Interviewer: The target is bacterial 7,8-dihydroneopterin aldolase: MNSLFKTITGGSRQTQVESITPFSSVVANKTSKIFIKDLELNMLIGVLDEEKTSKQRVIVNIEMDVEPNTQWQKDSISDVVSYADVIERVQMIANADHINLVETLVEKIAEATLSFPSVLSARVNVQKPDIISNTQSVGAEIFVEKR

The starting nanobody, numbered sequentially along its chain, is: EVQLLESGGGLVQAGDSLRLSCAASGRTFLIASMGWFRQAPGKEREFVAAIRLIRVRTYYADSVKGRFTISRDNAKNTVYLQMNSLKPEDTAIYYCAAKTIADDYGILEPEGYDYWGQGTQVTVSS

A model of the two together, with the target as the first chain:
């Protein structure tokens, strides 16, 4: 097969080779991944006295598996998840009441991310880079998927 | 999980204004949209207005466009329905509702909403 003569030179032929199985027709399900890297928030989080009264940097990373839109006529902004919509929802969570545990923030973000209909799964990572000296950051991560 | 409490109902005369409030509590981070519905005696619950909290957008029933305004407190847990130029046909129990699915599907329909308040009576006399 090293001489893949894409030009089937032959005179006569029943050629239909490369279009017999279009990529779209052999892919039963494809999943697209959408990600948000290093979203920086300034928010109230943590149980230390200084954390209850002063905002700190929080770094959020989100990876989502989403349903691909397979029908052009149903393509609309309401059917497709937007990174901007997810970011806005995360910012709303961050600007709400104080959160005690980073694990709580991770779970809230994951649950809110899964509220978008086309999102099949979410990996959410939250870091506090400024609270513990001698570390780059401390944090939590969760992976959740719809059943 | 999410609790909704309406307030601000009452008895007014035709042409008056009234402002309803809906305070959300509990797991409010789940709320993607808020809506107002109303039910007159012997009728089905009907859509009045809604506000989508992500990329804010407002929706109104044709019967209230230009008279009613839905808005949101910047503190994010309260929505309002300003009702101007009230008519006797606006008489109903007004319900606040919260939608947790982050899309526009069903935003005009009671079935699209997951949490409901107990309602507040609005009576408009001629």
């Amino acid at each position: 097969m090293n001489s893949l003569f894409k030009t089937i030179t032959g005179g006569s032929r029943q050629t239909q080779v490369e279009s017999i199985t279009p990529f779209s027709s052999v892919v039963a399900n494809k999943t697209s991944k959408i990600f948000i890297k290093d979203l920086e928030l300034n928010m109230l989080i943590g149980v230390l006295d200084e954390e209850k009264t002063s905002k700190q940097r929080v770094i959020v990373n989100i990876e989502m598996d989403v349903e691909p839109n397979t029908q052009w006529q149903k393509d609309s902004i309401s059917d497709v998840v937007s990174y901007a919509d997810v970011i806005e929802r995360v910012q709303m969570i961050a600007n709400a009441d104080h959160i005690n545990l980073v694990e709580t923030l991770v779970e809230k973000i994951a649950e809110a991310t899964l509220s978008f209909p086309s999102v099949l799964s979410a990996r959410v990572n939250v870091q506090k880079p400024d609270i513990i000296s001698n570390t780059q950051s401390v944090g939590a991560e969760i992976f959740v998927e719809k059943r | 999980e999410v609790q909704l409490l309406e307030s601000g109902g009452g008895l007014v005369q035709a042409g008056d204004s009234l402002r309803l409030s809906c305070a959300a509590s509990g797991r409010t981070f789940l709320i993607a949209s808020m809506g107002w519905f109303r039910q007159a005696p012997g009728k089905e619950r009907e859509f009045v207005a809604a506000i989508r909290l992500i990329r804010v957008r407002t929706y109104y029933a044709d019967s209230v466009k230009g008279r009613f305004t839905i808005s949101r407190d910047n503190a994010k847990n309260t929505v309002y329905l300003q009702m101007n130029s009230l008519k006797p046909e606006d008489t109903a129990i007004y319900y606040c509702a919260a939608k947790t699915i982050a899309d526009d599907y069903g935003i005009l329909e009671p079935e699209g909403y997951d949490y409901w308040g107990q309602g507040t009576q609005v009576t408009v006399s001629s």

Designer: All structures and binding effects here are predictions, and experiments might show otherwise.

Interviewer: What happens with tryptophan in place of the binder's Ala32 and threonine in place of Ile101?

Designer: Predicted binding is stronger, and this becomes the working design. In CDR1, Ala32 only grazes target Arg89, whereas tryptophan rests against target Asp85 and Phe116. In CDR3, position 101 keeps its contact with target Pro117. Binder Ile31 gains a backbone hydrogen bond to target Arg89, while binder Arg55 loses its packing against Asp85. The large ring may fill spare room, but neither substitution is tested alone.

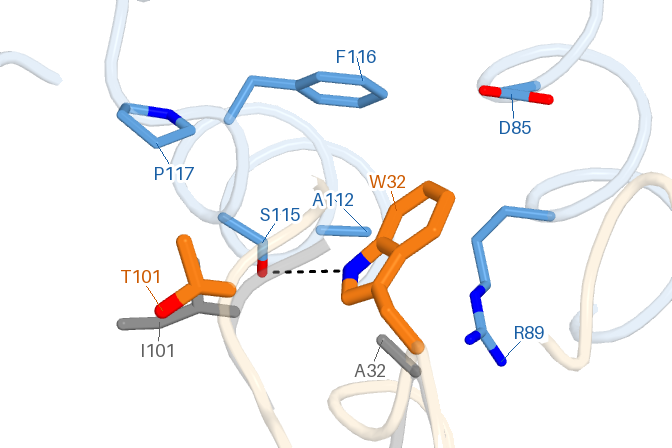
Tryptophan in place of Ala32 and threonine in place of Ile101, with old side chains gray, new ones orange and target residues, including Asp85, Phe116 and Pro117, blue. These views use one predicted model apiece and draw its polar contacts as dashes; some don't hold up in repeat predictions, and the text doesn't count them.

Interviewer: How about aspartate in place of Ile31 and valine in place of Ile54?

Designer: Predicted binding is much weaker. The binder can no longer be placed reliably, so the new contacts are unknown. Previously, Ile31 bonded to target Arg89 through its backbone, and Ile54 in CDR2 lay against target Asp85, Glu88, Arg89 and Met92. Either substitution could be responsible.

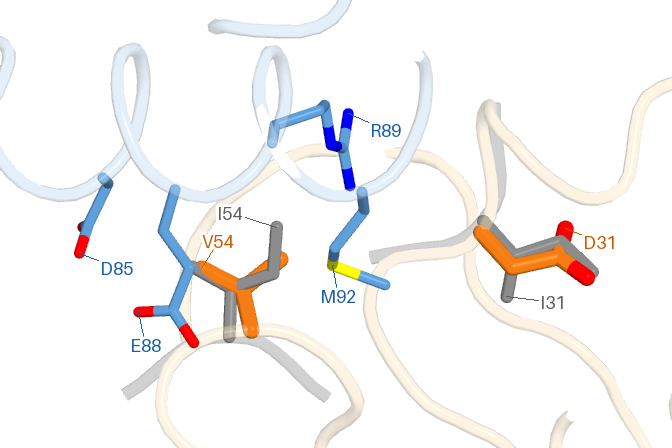
Aspartate in place of Ile31 and valine in place of Ile54, with target Asp85, Glu88, Arg89 and Met92.

Interviewer: And tyrosine in place of both Phe29 and Thr100?

Designer: Predicted binding is about the same, so neither is kept. Tyr29 preserves the ring's contacts with target Ile93, Lys108 and Glu111 and adds a hydrogen bond to Glu111, but loses the backbone bond to target Arg89. Either residue at 100 merely brushes target Ser115.

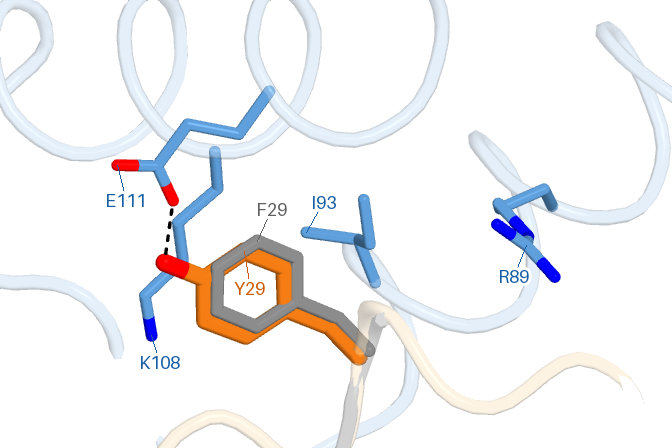
Tyrosine in place of Phe29, with target Arg89, Ile93, Lys108 and Glu111.

Interviewer: What does glutamate in place of Phe29 do?

Designer: It makes predicted binding far weaker. Glutamate forms a salt bridge with target Lys108 but gives up the ring's packing against Lys108 and Glu111. Binder Arg27 also ends up near that lysine, a like charge. A charge pair apparently cannot replace a broad aromatic surface here.

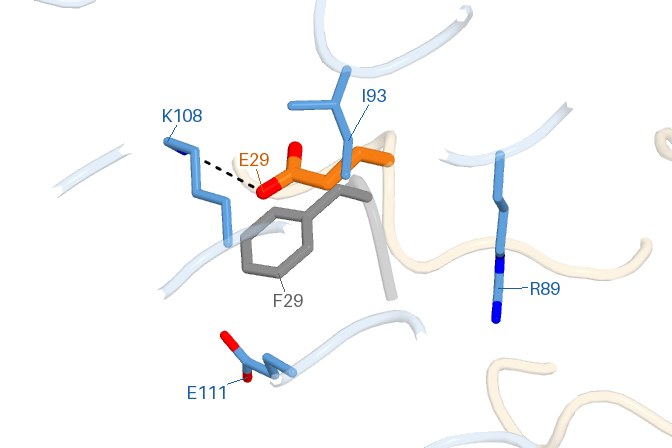
Glutamate in place of Phe29, with target Arg89, Ile93, Lys108 and Glu111.

Interviewer: What about valine in place of Leu30 and serine in place of Arg52?

Designer: Much weaker binding is predicted, with no dependable arrangement of the complex. Leu30 had rested against target Glu111, while Arg52 had no consistent target contact. Valine may be too short, or Arg52 may support the loop's shape, but their effects cannot be separated.

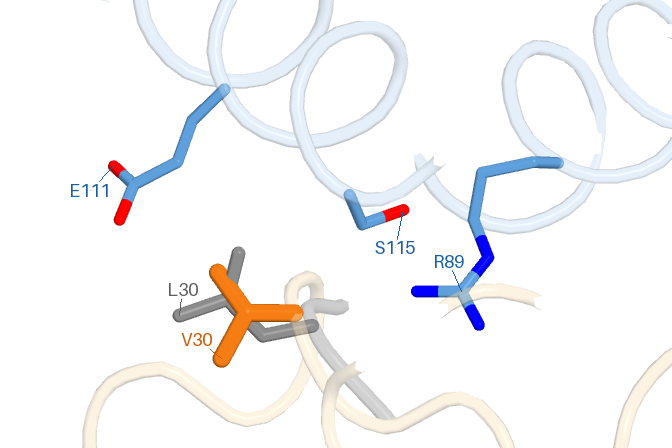
Valine in place of Leu30, with target Arg89, Glu111 and Ser115.

Interviewer: Suppose we have glutamine in place of Trp32 and tryptophan in place of Thr101?

Designer: Predicted binding is far weaker, and the binder's placement becomes uncertain. Glutamine removes the ring that met target Asp85 and Phe116, while tryptophan adds bulk where threonine met target Pro117. Lost packing and crowding are both plausible causes.

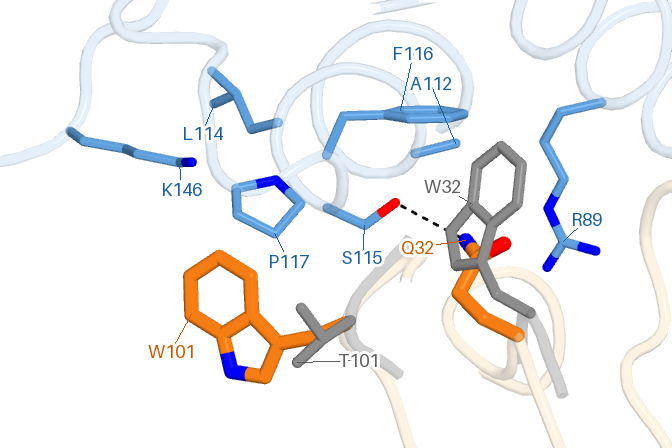
Glutamine in place of Trp32 and tryptophan in place of Thr101, with target residues including Arg89, Phe116 and Pro117.

Interviewer: And glycine in place of Ile31?

Designer: That alone leaves predicted binding much weaker, without a reliable bound structure. Ile31's hydrogen bond to target Arg89 uses backbone atoms, which glycine also has. The branched side chain may therefore matter for holding CDR1 in shape.

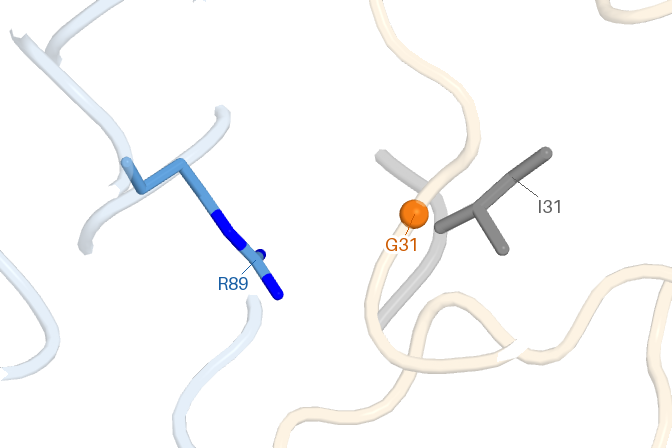
Glycine in place of Ile31, with target Arg89.

Interviewer: How does serine in place of Asp103 fare?

Designer: Predicted binding is essentially unchanged, so aspartate stays. Serine keeps the contact with target Pro117 and adds a hydrogen bond to target Asp79. The negative charge seems dispensable, and the extra bond brings no evident benefit.

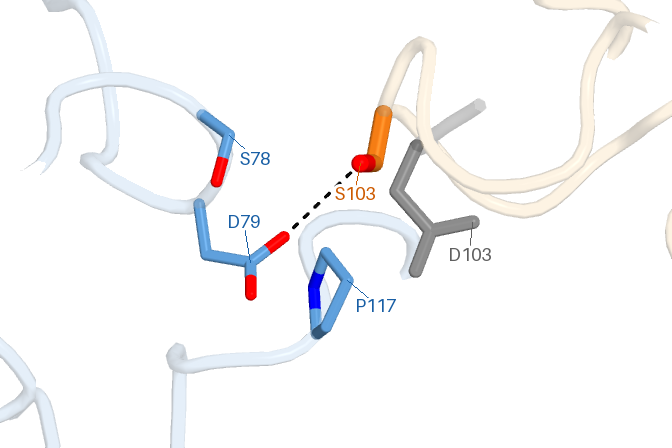
Serine in place of Asp103, with target Ser78, Asp79 and Pro117.

Interviewer: What about phenylalanine in place of Ile54?

Designer: Predicted binding holds about level, and isoleucine stays. Both side chains lie against target Asp85, Glu88, Arg89 and Met92, suggesting that isoleucine already covers this patch adequately. Binder Trp32 and Arg55 gain packing against target Ala112 and Asp85, respectively, to little apparent effect.

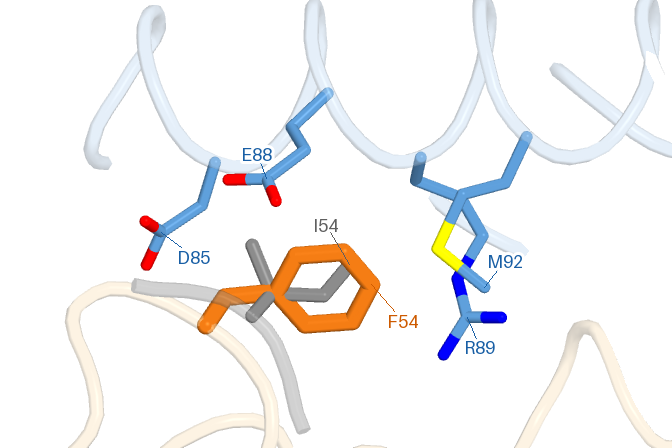
Phenylalanine in place of Ile54, with target Asp85, Glu88, Arg89 and Met92.

Interviewer: And tyrosine in place of Phe29 by itself?

Designer: Stronger binding is predicted, and Tyr29 joins the working design. Its hydroxyl allows a hydrogen bond to target Glu111, while the ring's packing and the backbone bond to target Arg89 both survive. That backbone bond was missing alongside Tyr100, which may explain why the earlier pair gained nothing.

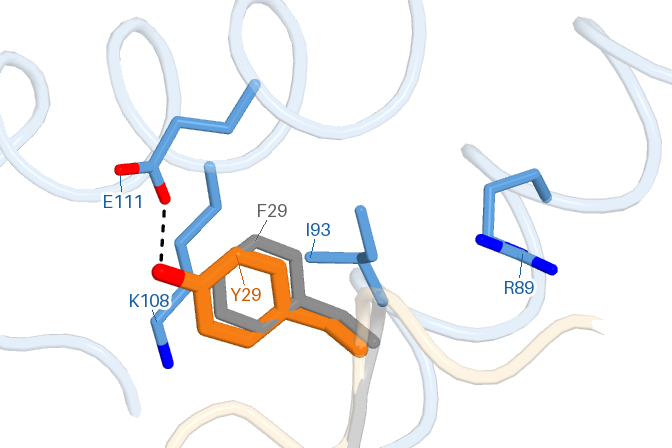
Tyrosine in place of Phe29, with target Arg89, Ile93, Lys108 and Glu111.

Interviewer: What follows from phenylalanine in place of Tyr29 and glycine in place of the binder's Leu108?

Designer: Predicted binding is weaker, so neither carries forward. The hydrogen bond to target Glu111 disappears, although binder Ile54 picks up contact with target Met92. Binder position 108 has no lasting target contact either way. Losing the hydroxyl fits the decline, but glycine could contribute indirectly.

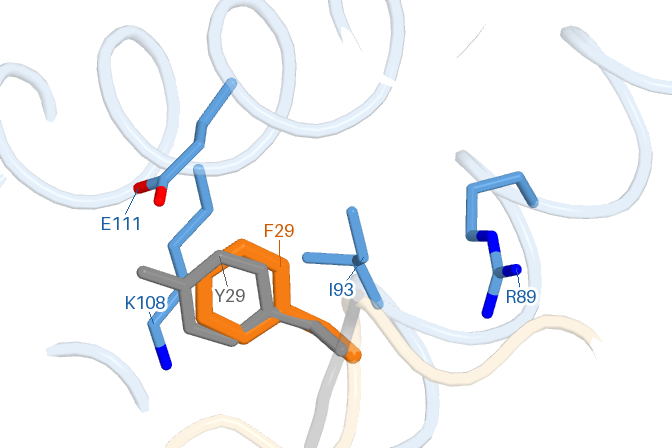
Phenylalanine in place of Tyr29, with target Arg89, Ile93, Lys108 and Glu111.

Interviewer: How about threonine in place of Arg55 and glycine in place of Ala102?

Designer: This design has far weaker predicted binding. Threonine loses arginine's salt bridge to target Asp85 and backbone bond to target Glu88, and binder Ile54 also slips off Asp85. Glycine keeps the backbone bond to target Ser115 but loses alanine's packing against Ser115 and Phe116. New contacts from binder Trp32 to target Arg89, Ala112 and Ser115 evidently do not compensate. Either substitution could dominate.

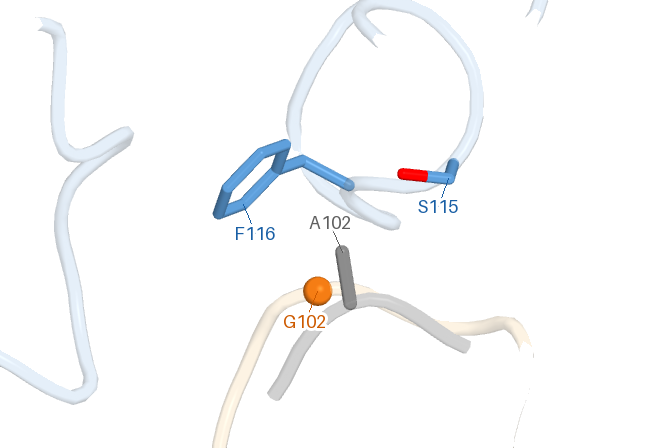
Glycine in place of Ala102, with target Ser115 and Phe116.

Interviewer: And tyrosine in place of Trp32?

Designer: Predicted binding hardly moves, and tryptophan stays. Tyrosine loses the packing against target Asp85 and Phe116 and only skims target Arg89. The contacts do not explain this tolerance, which casts doubt on how much that packing contributes.

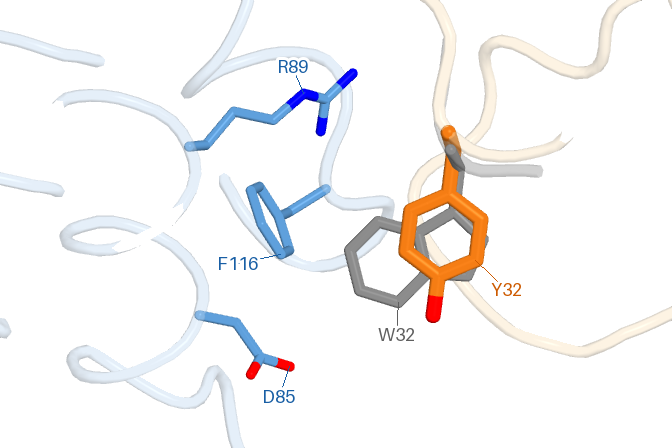
Tyrosine in place of Trp32, with target Asp85, Arg89 and Phe116.

Interviewer: What about lysine in place of Arg27 and histidine in place of Leu53?

Designer: Predicted binding is stronger, and both enter the working design. Lysine keeps the salt bridge to target Glu111 and also packs against it. Histidine, like leucine, scarcely reaches target Glu88 and Met92, and binder Ile31 loses its backbone bond to target Arg89. A closer fit for lysine is plausible, but histidine may share the credit.

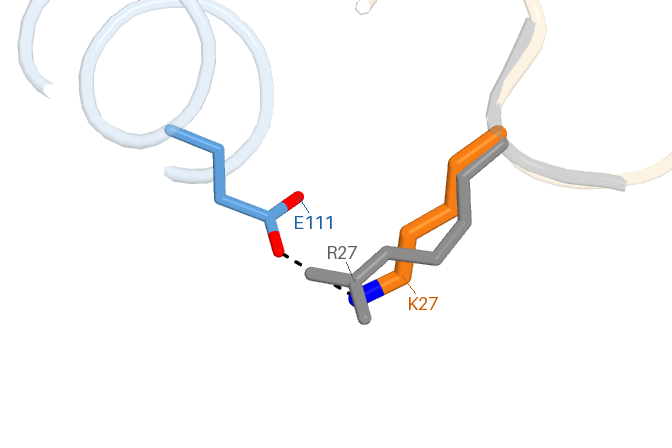
Lysine in place of Arg27, with target Glu111.

Interviewer: And arginine in place of Lys27 with phenylalanine in place of Tyr29?

Designer: Predicted binding becomes much weaker, so the working design stands. Target Glu111 keeps its salt bridge but loses lysine's packing and tyrosine's hydrogen bond. Binder Leu30 loses contact with target Ala112, though binder Ile31 regains its bond to Arg89. Together, these changes suggest that the contacts around Glu111 matter.

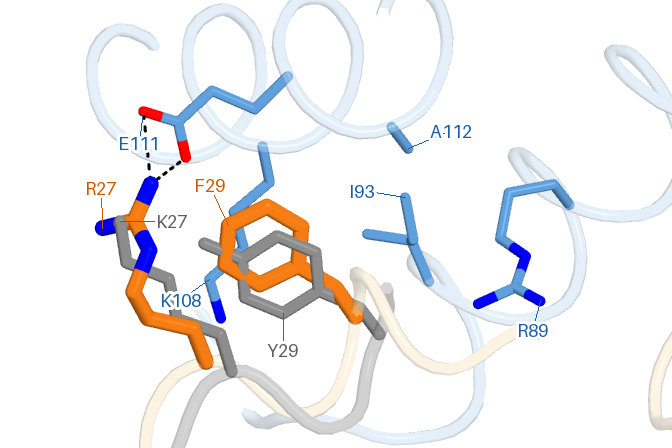
Arginine in place of Lys27 and phenylalanine in place of Tyr29, with target Arg89, Ile93, Lys108, Glu111 and Ala112.

Interviewer: Which design is best overall?

Designer: The one carrying Lys27, Tyr29, Trp32, His53 and Thr101, with far stronger predicted binding than the start and a confidently modelled interface: EVQLLESGGGLVQAGDSLRLSCAASGKTYLIWSMGWFRQAPGKEREFVAAIRHIRVRTYYADSVKGRFTISRDNAKNTVYLQMNSLKPEDTAIYYCAAKTTADDYGILEPEGYDYWGQGTQVTVSS

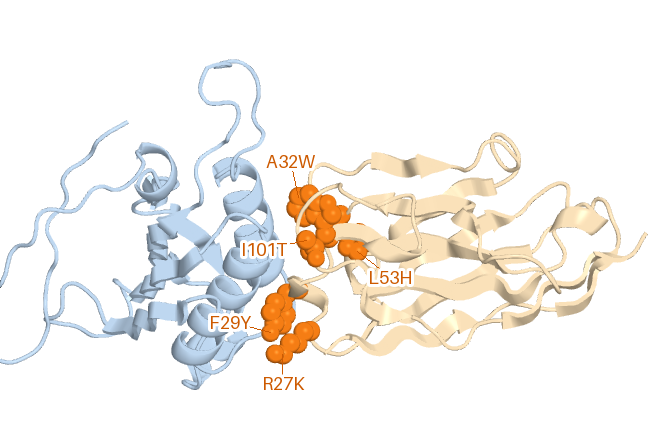
The final complex, with the target pale blue, the binder pale orange and side chains that differ from the start as orange spheres.

Interviewer: What does this target want from a binder?

Designer: The predictions favor surrounding target Glu111 with a positive lysine at binder position 27, leucine at 30 and tyrosine at 29, whose ring also covers target Ile93 and Lys108. They favor keeping isoleucine at 31 and either tryptophan or tyrosine at 32. Along the target's helix from Asp85 to Met92, isoleucine or phenylalanine suits binder position 54, with Arg55 supplying a salt bridge. Binder Thr101, Ala102 and aspartate or serine at 103 meet target Ser115 through Pro117.

The predictions argue against glutamate at 29 and glycine at 31. They also disfavor the paired substitutions at 31 and 54, 30 and 52, 32 and 101, and 55 and 102, though which member does the damage remains unresolved.